Editing a nanobody against a DUF1579 domain-containing protein from Emticicia

Target sequence: MAQKHPGTFFLDIVERFFFNKIMENLDAKRTQLEKFVGKWTTVGQILPTSNKAGADIRGHESYEWLEGEYFLLHNSEIEMGDHHQRTLEVFSFEAQENHFMTQFYDNTGNSGQFQVTLMDDLWIFRGETLLFKGGFSENDTVFAGVWEQLNQEKVWAPYMHIKLVKEV

Starting nanobody (both chains are numbered sequentially): EVQLVESGGGLVQPGGSLTLSCAASGFISRILGMAWYRQAPGKKRELVAFIINDGSTGYMDSVKGRFTISRDNAKNSVYLQMNSLRAEDTAVYYCAAAVGGTRYISWGQGTLVTVSS

Predicted complex (target, then binder):
């Protein structure tokens, strides 16, 4: 026999529907971010310019939910040539569909935000001077894309290719 | 981190109309949905109407067809249009925002609606 409080249950019906709709919206966003969850091996290249040689990128990424699944935690450790970079990044949900926000901090004292948009399987991370475009492939075991930087002529130019391969 | 300010309450005769407004400020990009609650003297607070960020709405049975909730994203505001008011609609009306899920409800201070001859 169901344990119910008749008066509270009746008075709660529309409120339960409200919270159920909120949870459905959150579950959809969690499903979109779930593809990142796990550990990844990073490979990539910093593209050469007329003034500077390129460099190889190697490292690791991890993505895990903070308990409660309102925030996704991203830890990055990569080598770019002879530079070591550690980045902590936190994903949060935006109210608009297919929109997220990140806040990041790194070991050089830099910090910032990206506005994240998912458009037809394309993941776009937009900051003030940095722009990433990429996506998942190989049954979501590869995440790859291109970082662009705003140059002196106020034009977005590719500067770094990144590929994450999911670890077993 | 979300502040909600209600306005528009007052005294109105049965059959009359009133529009409640709720202006949101602060960390509004995290608001997943908004609602109007009401509490009459000696009664439990009850949800009257809600609107979700995807545009879905819902209403308690006794107000369906009489009340309309709407949102103005440019003003970060939610409205409750109350028509055909009845004495039983007399209550303090509270704006509420679901921030980061169901555990994080922000509340306004409330606005009194009195329906009386």

Every structure and binding effect described here is predicted by computation, not measured.

1. What do R30S, G33A and T102P do to the starting nanobody, the first parent? In CDR1, R30 grazes target S92 and F93, and G33 grazes target F18 and I22. CDR3's T102 rests on target F19 and M23.

Result: The variant ranks lower and is dropped. A33 meets target F18 and I22, and P102 meets target I22, M23 and Y70, but the nanobody shifts. Binder I52 gains target N25 while binder F50 loses target V14, possibly a poor trade.

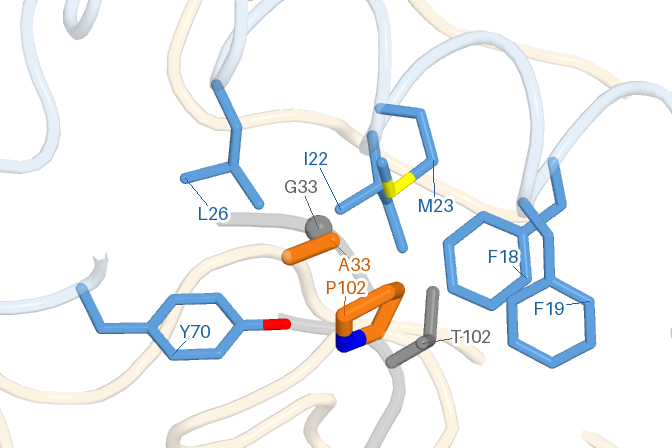
T102P and G33A near target F18, F19, I22, M23 and Y70, with old side chains gray, new ones orange and target residues blue. The close-ups each come from a single predicted structure, whose polar contacts are dashed; the text follows the consensus of the predictions, so the two can differ.

2. How do F50T, Y59F and T102N fare? In CDR2, F50 lies against target V14, F17 and F18, and Y59 skims V14. Binder T102 contacts target F19 and M23.

Result: The edits are predicted to diminish binding sharply, and the parent stays. No reliable complex emerges. Losing an aromatic ring from a hydrophobic patch is a plausible cause, though not an isolated one.

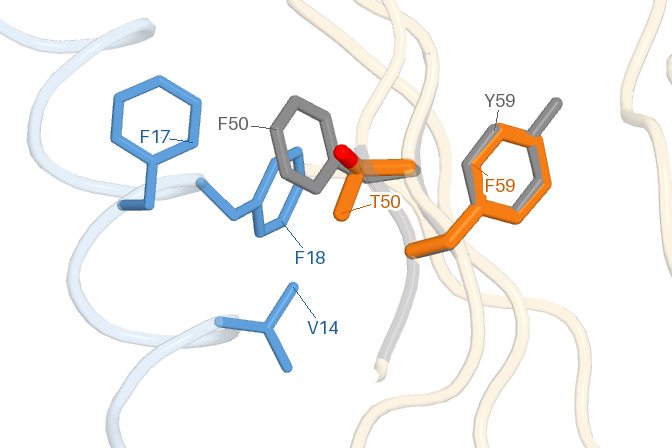
F50T and Y59F laid onto the parent's pose, beside target V14, F17 and F18.

3. What follows from M34T, G100R and T102N? CDR1's M34 brushes target F18, CDR3's G100 brushes target Y70, and T102 sits on target F19 and M23.

Result: The modelled interface deteriorates, so none is kept. R100 lies against target Y70 and hydrogen-bonds to the target's F93 backbone. However, N102 has no lasting contact and binder S29 loses its backbone hydrogen bond to target A95, losses that may outweigh the gains.

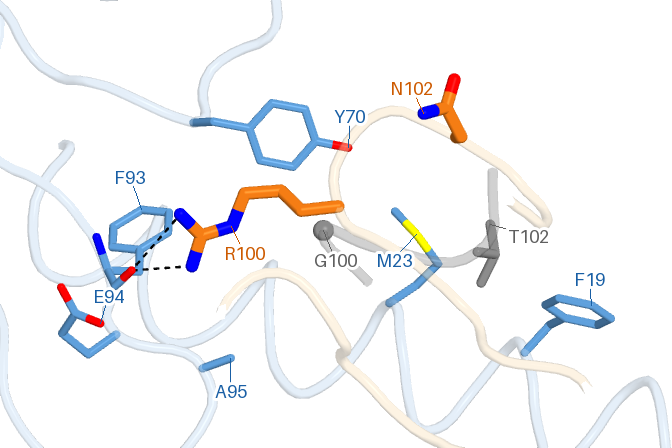
G100R and T102N near target F19, M23, Y70, F93 and A95.

4. What about G33S with the CDR2 edits D54L and Y59I? G33 lightly touches target F18 and I22, D54 has no consistent partner, and Y59 skims target V14.

Result: This variant ranks far lower, cannot be placed with confidence and is discarded. Serine may crowd a polar group against the hydrophobic helix, although the other edits could contribute.

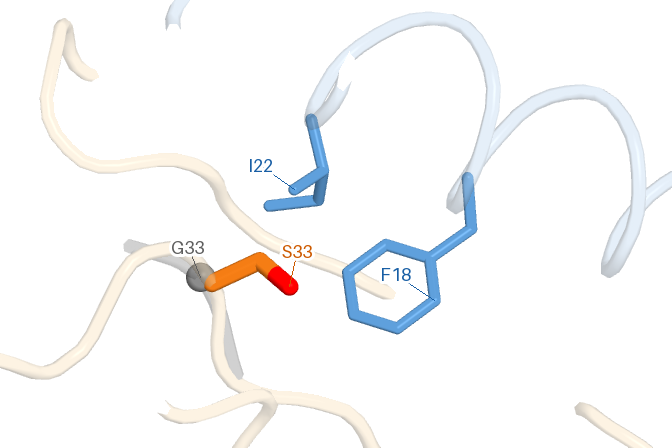
G33S laid onto the parent's pose, beside target F18 and I22.

5. What does L32W do alone? This CDR1 leucine nestles against target I22 and L26.

Result: Predicted binding is essentially unchanged, and the parent remains. W32 keeps those partners and adds target N25, K29 and F93. The contacts do not explain why broader coverage brings no gain.

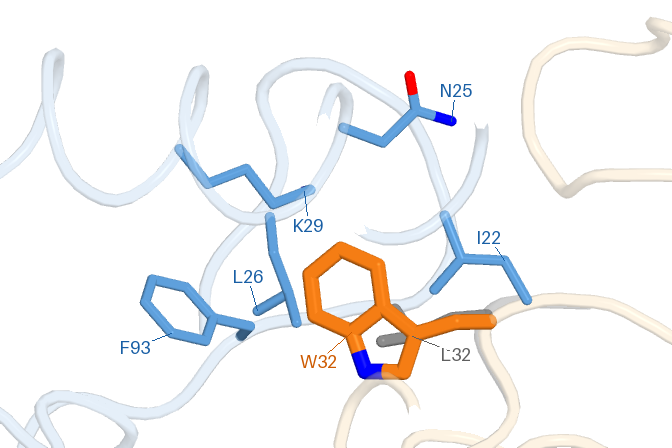
L32W among target I22, N25, L26, K29 and F93.

6. And G33D alone? The glycine, which has no side chain, only just reaches target F18 and I22.

Result: The modelled interaction gets much weaker, with no dependable pose, and the edit is dropped. Aspartate probably forces bulk and an unpaired charge into a tight, nonpolar space.

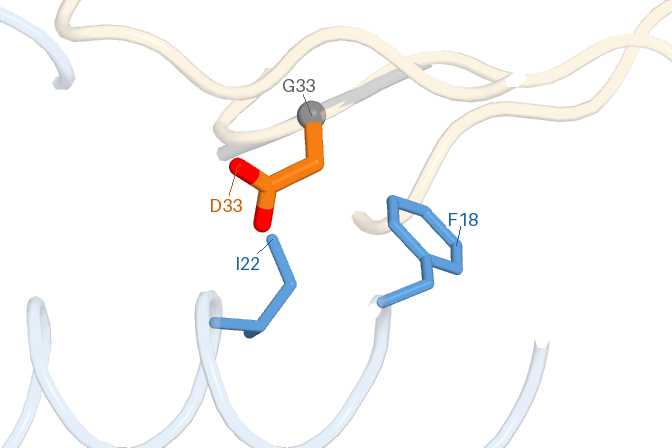
G33D laid onto the parent's pose, beside target F18 and I22.

7. What happens with R30F, G33R and A98R? R30 grazes target S92 and F93, G33 grazes target F18 and I22, and CDR3's A98 rests on that same I22.

Result: Predicted binding falls steeply, leaving the parent in place. No convincing complex forms, perhaps because long, charged arginines cannot fit where small residues face the helix.

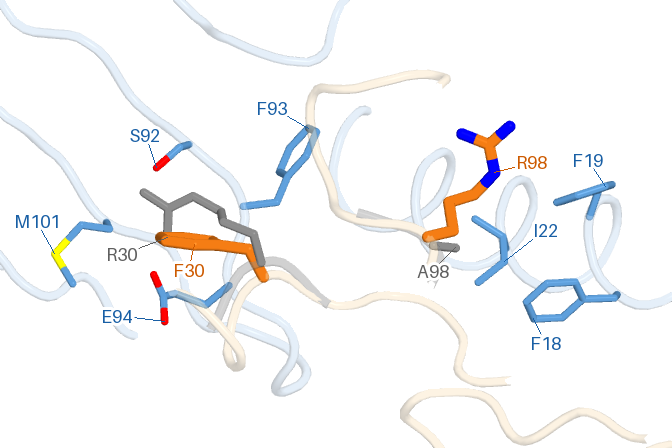
R30F and A98R laid onto the parent's pose, near target F18, I22, S92 and F93.

8. How does the design respond to I52Y, G101Y and T102I? CDR2's I52 contacts target F18, K21 and I22. In CDR3, G101 skims target I22, L26 and Y70, while T102 meets target F19 and M23.

Result: It ranks far below the parent and is set aside, with no trustworthy pose. Each edit adds bulk near the helix, so crowding is a reasonable guess.

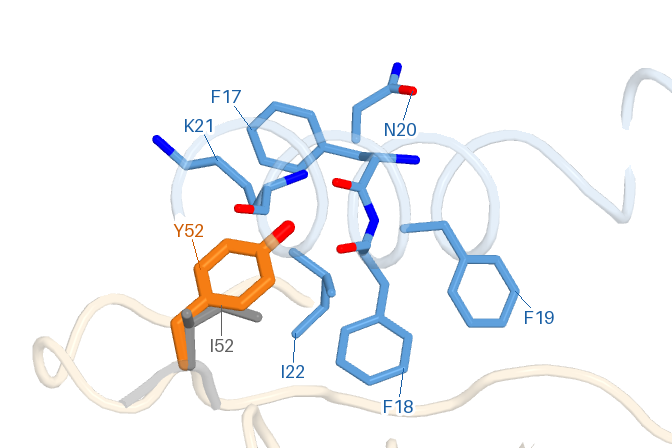
I52Y laid onto the parent's pose, beside target F18, K21 and I22.

9. What comes of S29R, L32I and F50Y? CDR1's S29 shares a backbone hydrogen bond with target A95, L32 touches target I22 and L26, and F50 covers target V14, F17 and F18.

Result: The modelled interface deteriorates badly, and the parent stands. With the pose uncertain, the cause is too: tyrosine's hydroxyl may suit the nonpolar patch poorly, or the CDR1 edits may distort their loop.

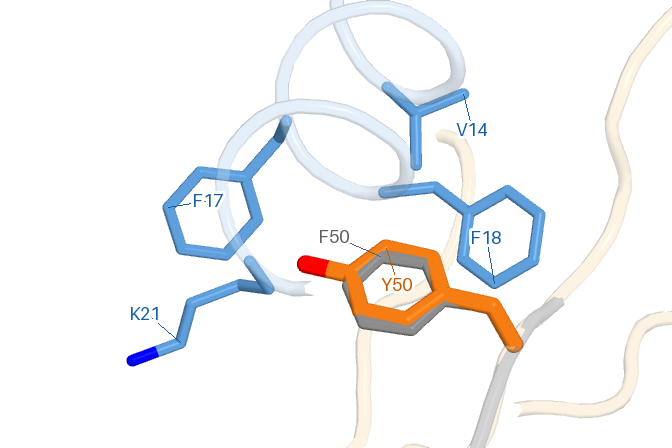
F50Y laid onto the parent's pose, beside target V14, F17, F18 and K21.

10. What if L32W comes with N53T and A98V? L32 touches target I22 and L26, and A98 also touches I22. CDR2's N53 leans on target A95 and hydrogen-bonds to its backbone and to target N25.

Result: The combination is predicted to boost binding and becomes the parent. W32 spans target I22, N25, L26, K29, F93 and A95, while V98 reaches target F18, F19 and I22. T53 retains only the backbone bond, and binder I105 and W107 pick up target Q3. Valine may fill spare hydrophobic space. Since L32W was neutral in round 5, the gain seems to need at least one companion edit.

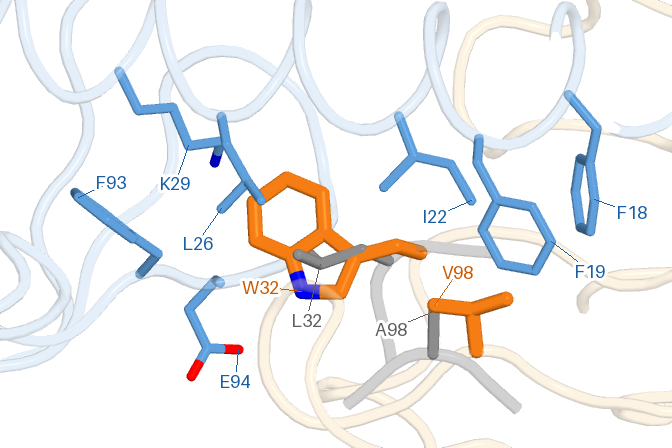
L32W and A98V among target F18, F19, I22, L26, K29 and F93.

11. How do I31W, Y59M and R103W affect this parent? CDR1's I31 brushes target A95, Y59 brushes target V14, and CDR3's R103 forms a backbone hydrogen bond with target H5.

Result: The modelled interaction gets weaker, and the edits are dropped. W31 finds target Q96 and W103 finds target Y70, while M59 stays marginal. As in round 3, binder S29 loses its bond to target A95, which may matter more than the added contacts.

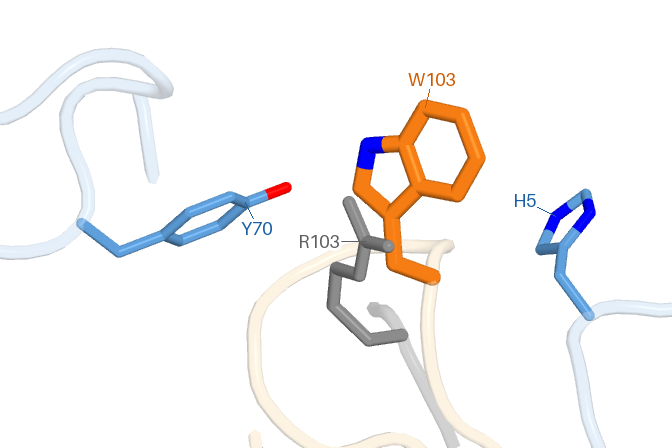
R103W with target H5 and Y70.

12. What is the effect of I52V, G101P and T102P? I52 lies against target F18, K21 and I22, G101 skims target I22, L26 and Y70, and T102 now rests on target I22 and M23.

Result: The variant ranks higher, and all three edits carry forward. V52 keeps the same partners, P101 settles on target Y70, and binder S56 gains target K21. P102 has no stable contact, and binder I105 and W107 release target Q3. The prolines may stiffen CDR3 in a useful shape, but no edit can be credited alone.

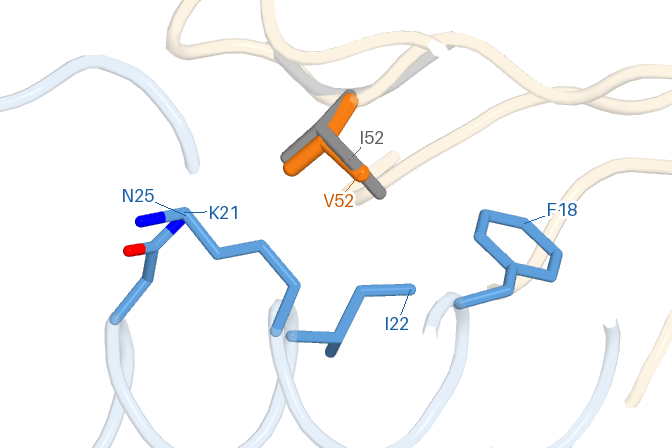
I52V beside target F18, K21, I22 and N25.

13. What does Y104W change? This CDR3 tyrosine has no persistent contact with the target.

Result: The ranking hardly moves, so the parent keeps Y104. W104 meets target Q3 and K4, and binder R103 and I105 form backbone bonds to target H5 and Q3. R103 also nears the positive target K4, and that repulsion may cancel the benefit.

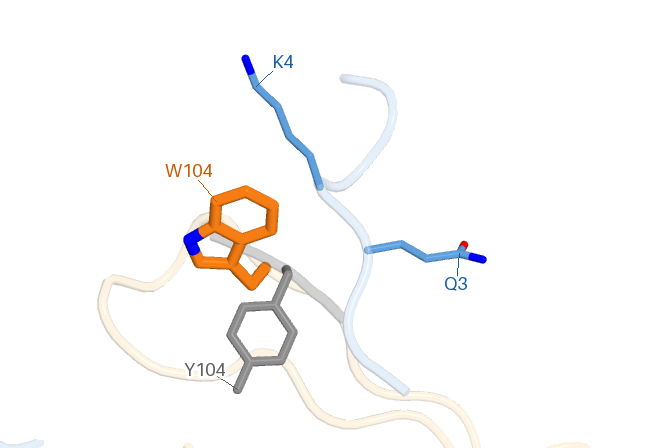
Y104W beside target Q3 and K4.

14. How does R103L fare? In the current parent, this CDR3 arginine holds no steady partner.

Result: The modelled interface improves, giving a new parent. L103 only grazes target I22 and M23, and binder T53 settles against target A95. Leucine may suit this nonpolar edge better than a charge does, though such light contact explains little.

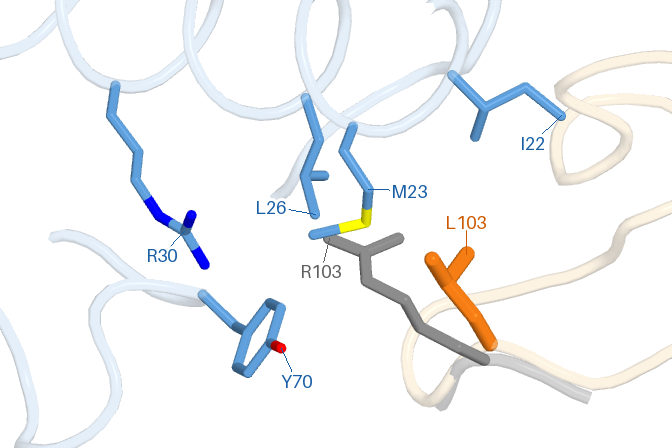
R103L near target I22, M23, L26 and Y70.

15. What happens when W32L restores the original leucine? W32 spreads across target I22, N25, L26, K29, F93 and A95.

Result: The reversal is predicted to diminish binding, so W32 stays. L32 reaches only target I22 and A95, and binder T53 trades its packing against A95 for a hydrogen bond to target E97. The broad ring apparently helps in this setting, despite being neutral in the starting design.

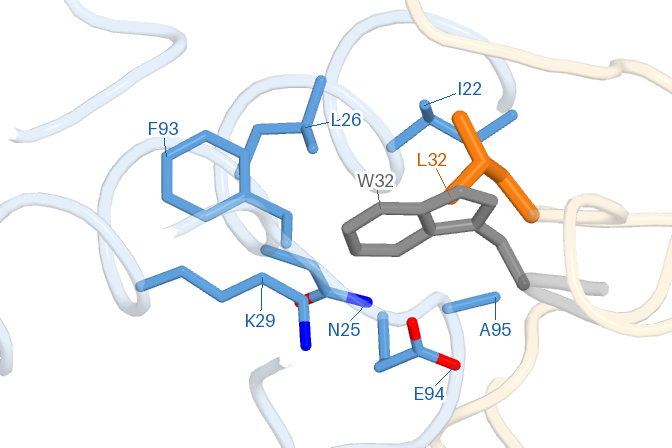
W32L among target I22, N25, L26, K29, F93 and A95.

16. What do S29D, I31T and L103H do together? S29 bonds to target A95 through its backbone, I31 brushes the same alanine, and L103 grazes target I22 and M23.

Result: The variant ranks far lower and is not adopted. D29 keeps the backbone bond but sits near the negative target E94, while T31 and H103 make only faint contact. Binder D54 loses its salt bridge to target K21. Repulsion and the lost charge pair may both contribute.

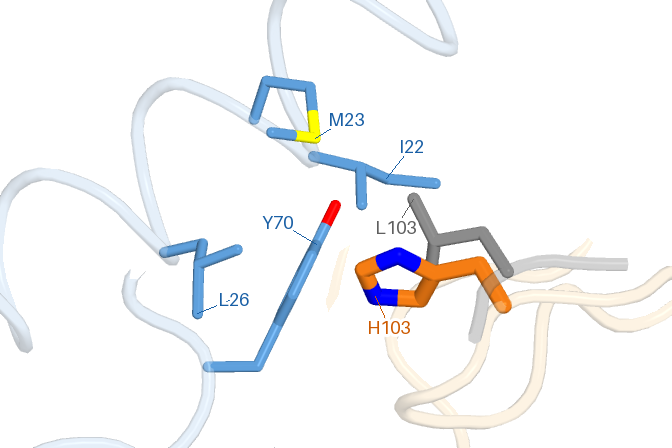
L103H near target I22, M23, L26 and Y70.

The best design comes from round 14 and carries L32W, I52V, N53T, A98V, G101P, T102P and R103L. It ranks far above the start, with a confidently predicted interface.

Final sequence: EVQLVESGGGLVQPGGSLTLSCAASGFISRIWGMAWYRQAPGKKRELVAFIVTDGSTGYMDSVKGRFTISRDNAKNSVYLQMNSLRAEDTAVYYCAAVVGPPLYISWGQGTLVTVSS

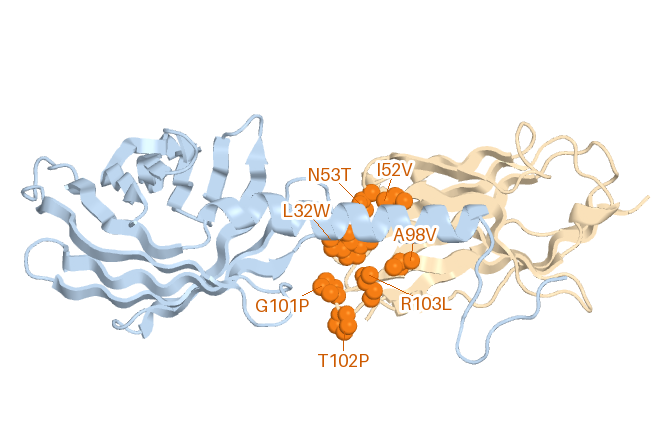
The final complex, with the target pale blue, the nanobody pale orange and side chains that differ from the start as orange spheres.

What does this target want from a binder? The predictions favor a close hydrophobic fit along the target helix, especially around F18, F19 and I22. Binder A35, L47, F50, V52, V98 and I105 supply it, and the large ring of W32 extends it toward target L26 and F93. In CDR3, the favored design has prolines at 101 and 102 and leucine at 103.

Polar contacts border this patch. Binder Y37 hydrogen-bonds to target E15, binder D54 pairs with target K21, and binder S29 and T53 hold the backbone of target A95.

The predictions argue most directly against aspartate at binder position 33, where glycine looks safest. Less certainly, since these edits come in groups, they discourage replacing binder F50, or placing tyrosine at 52, arginine at 98 or an acid at 29. They do not reward extra contacts for their own sake, particularly when existing ones are lost.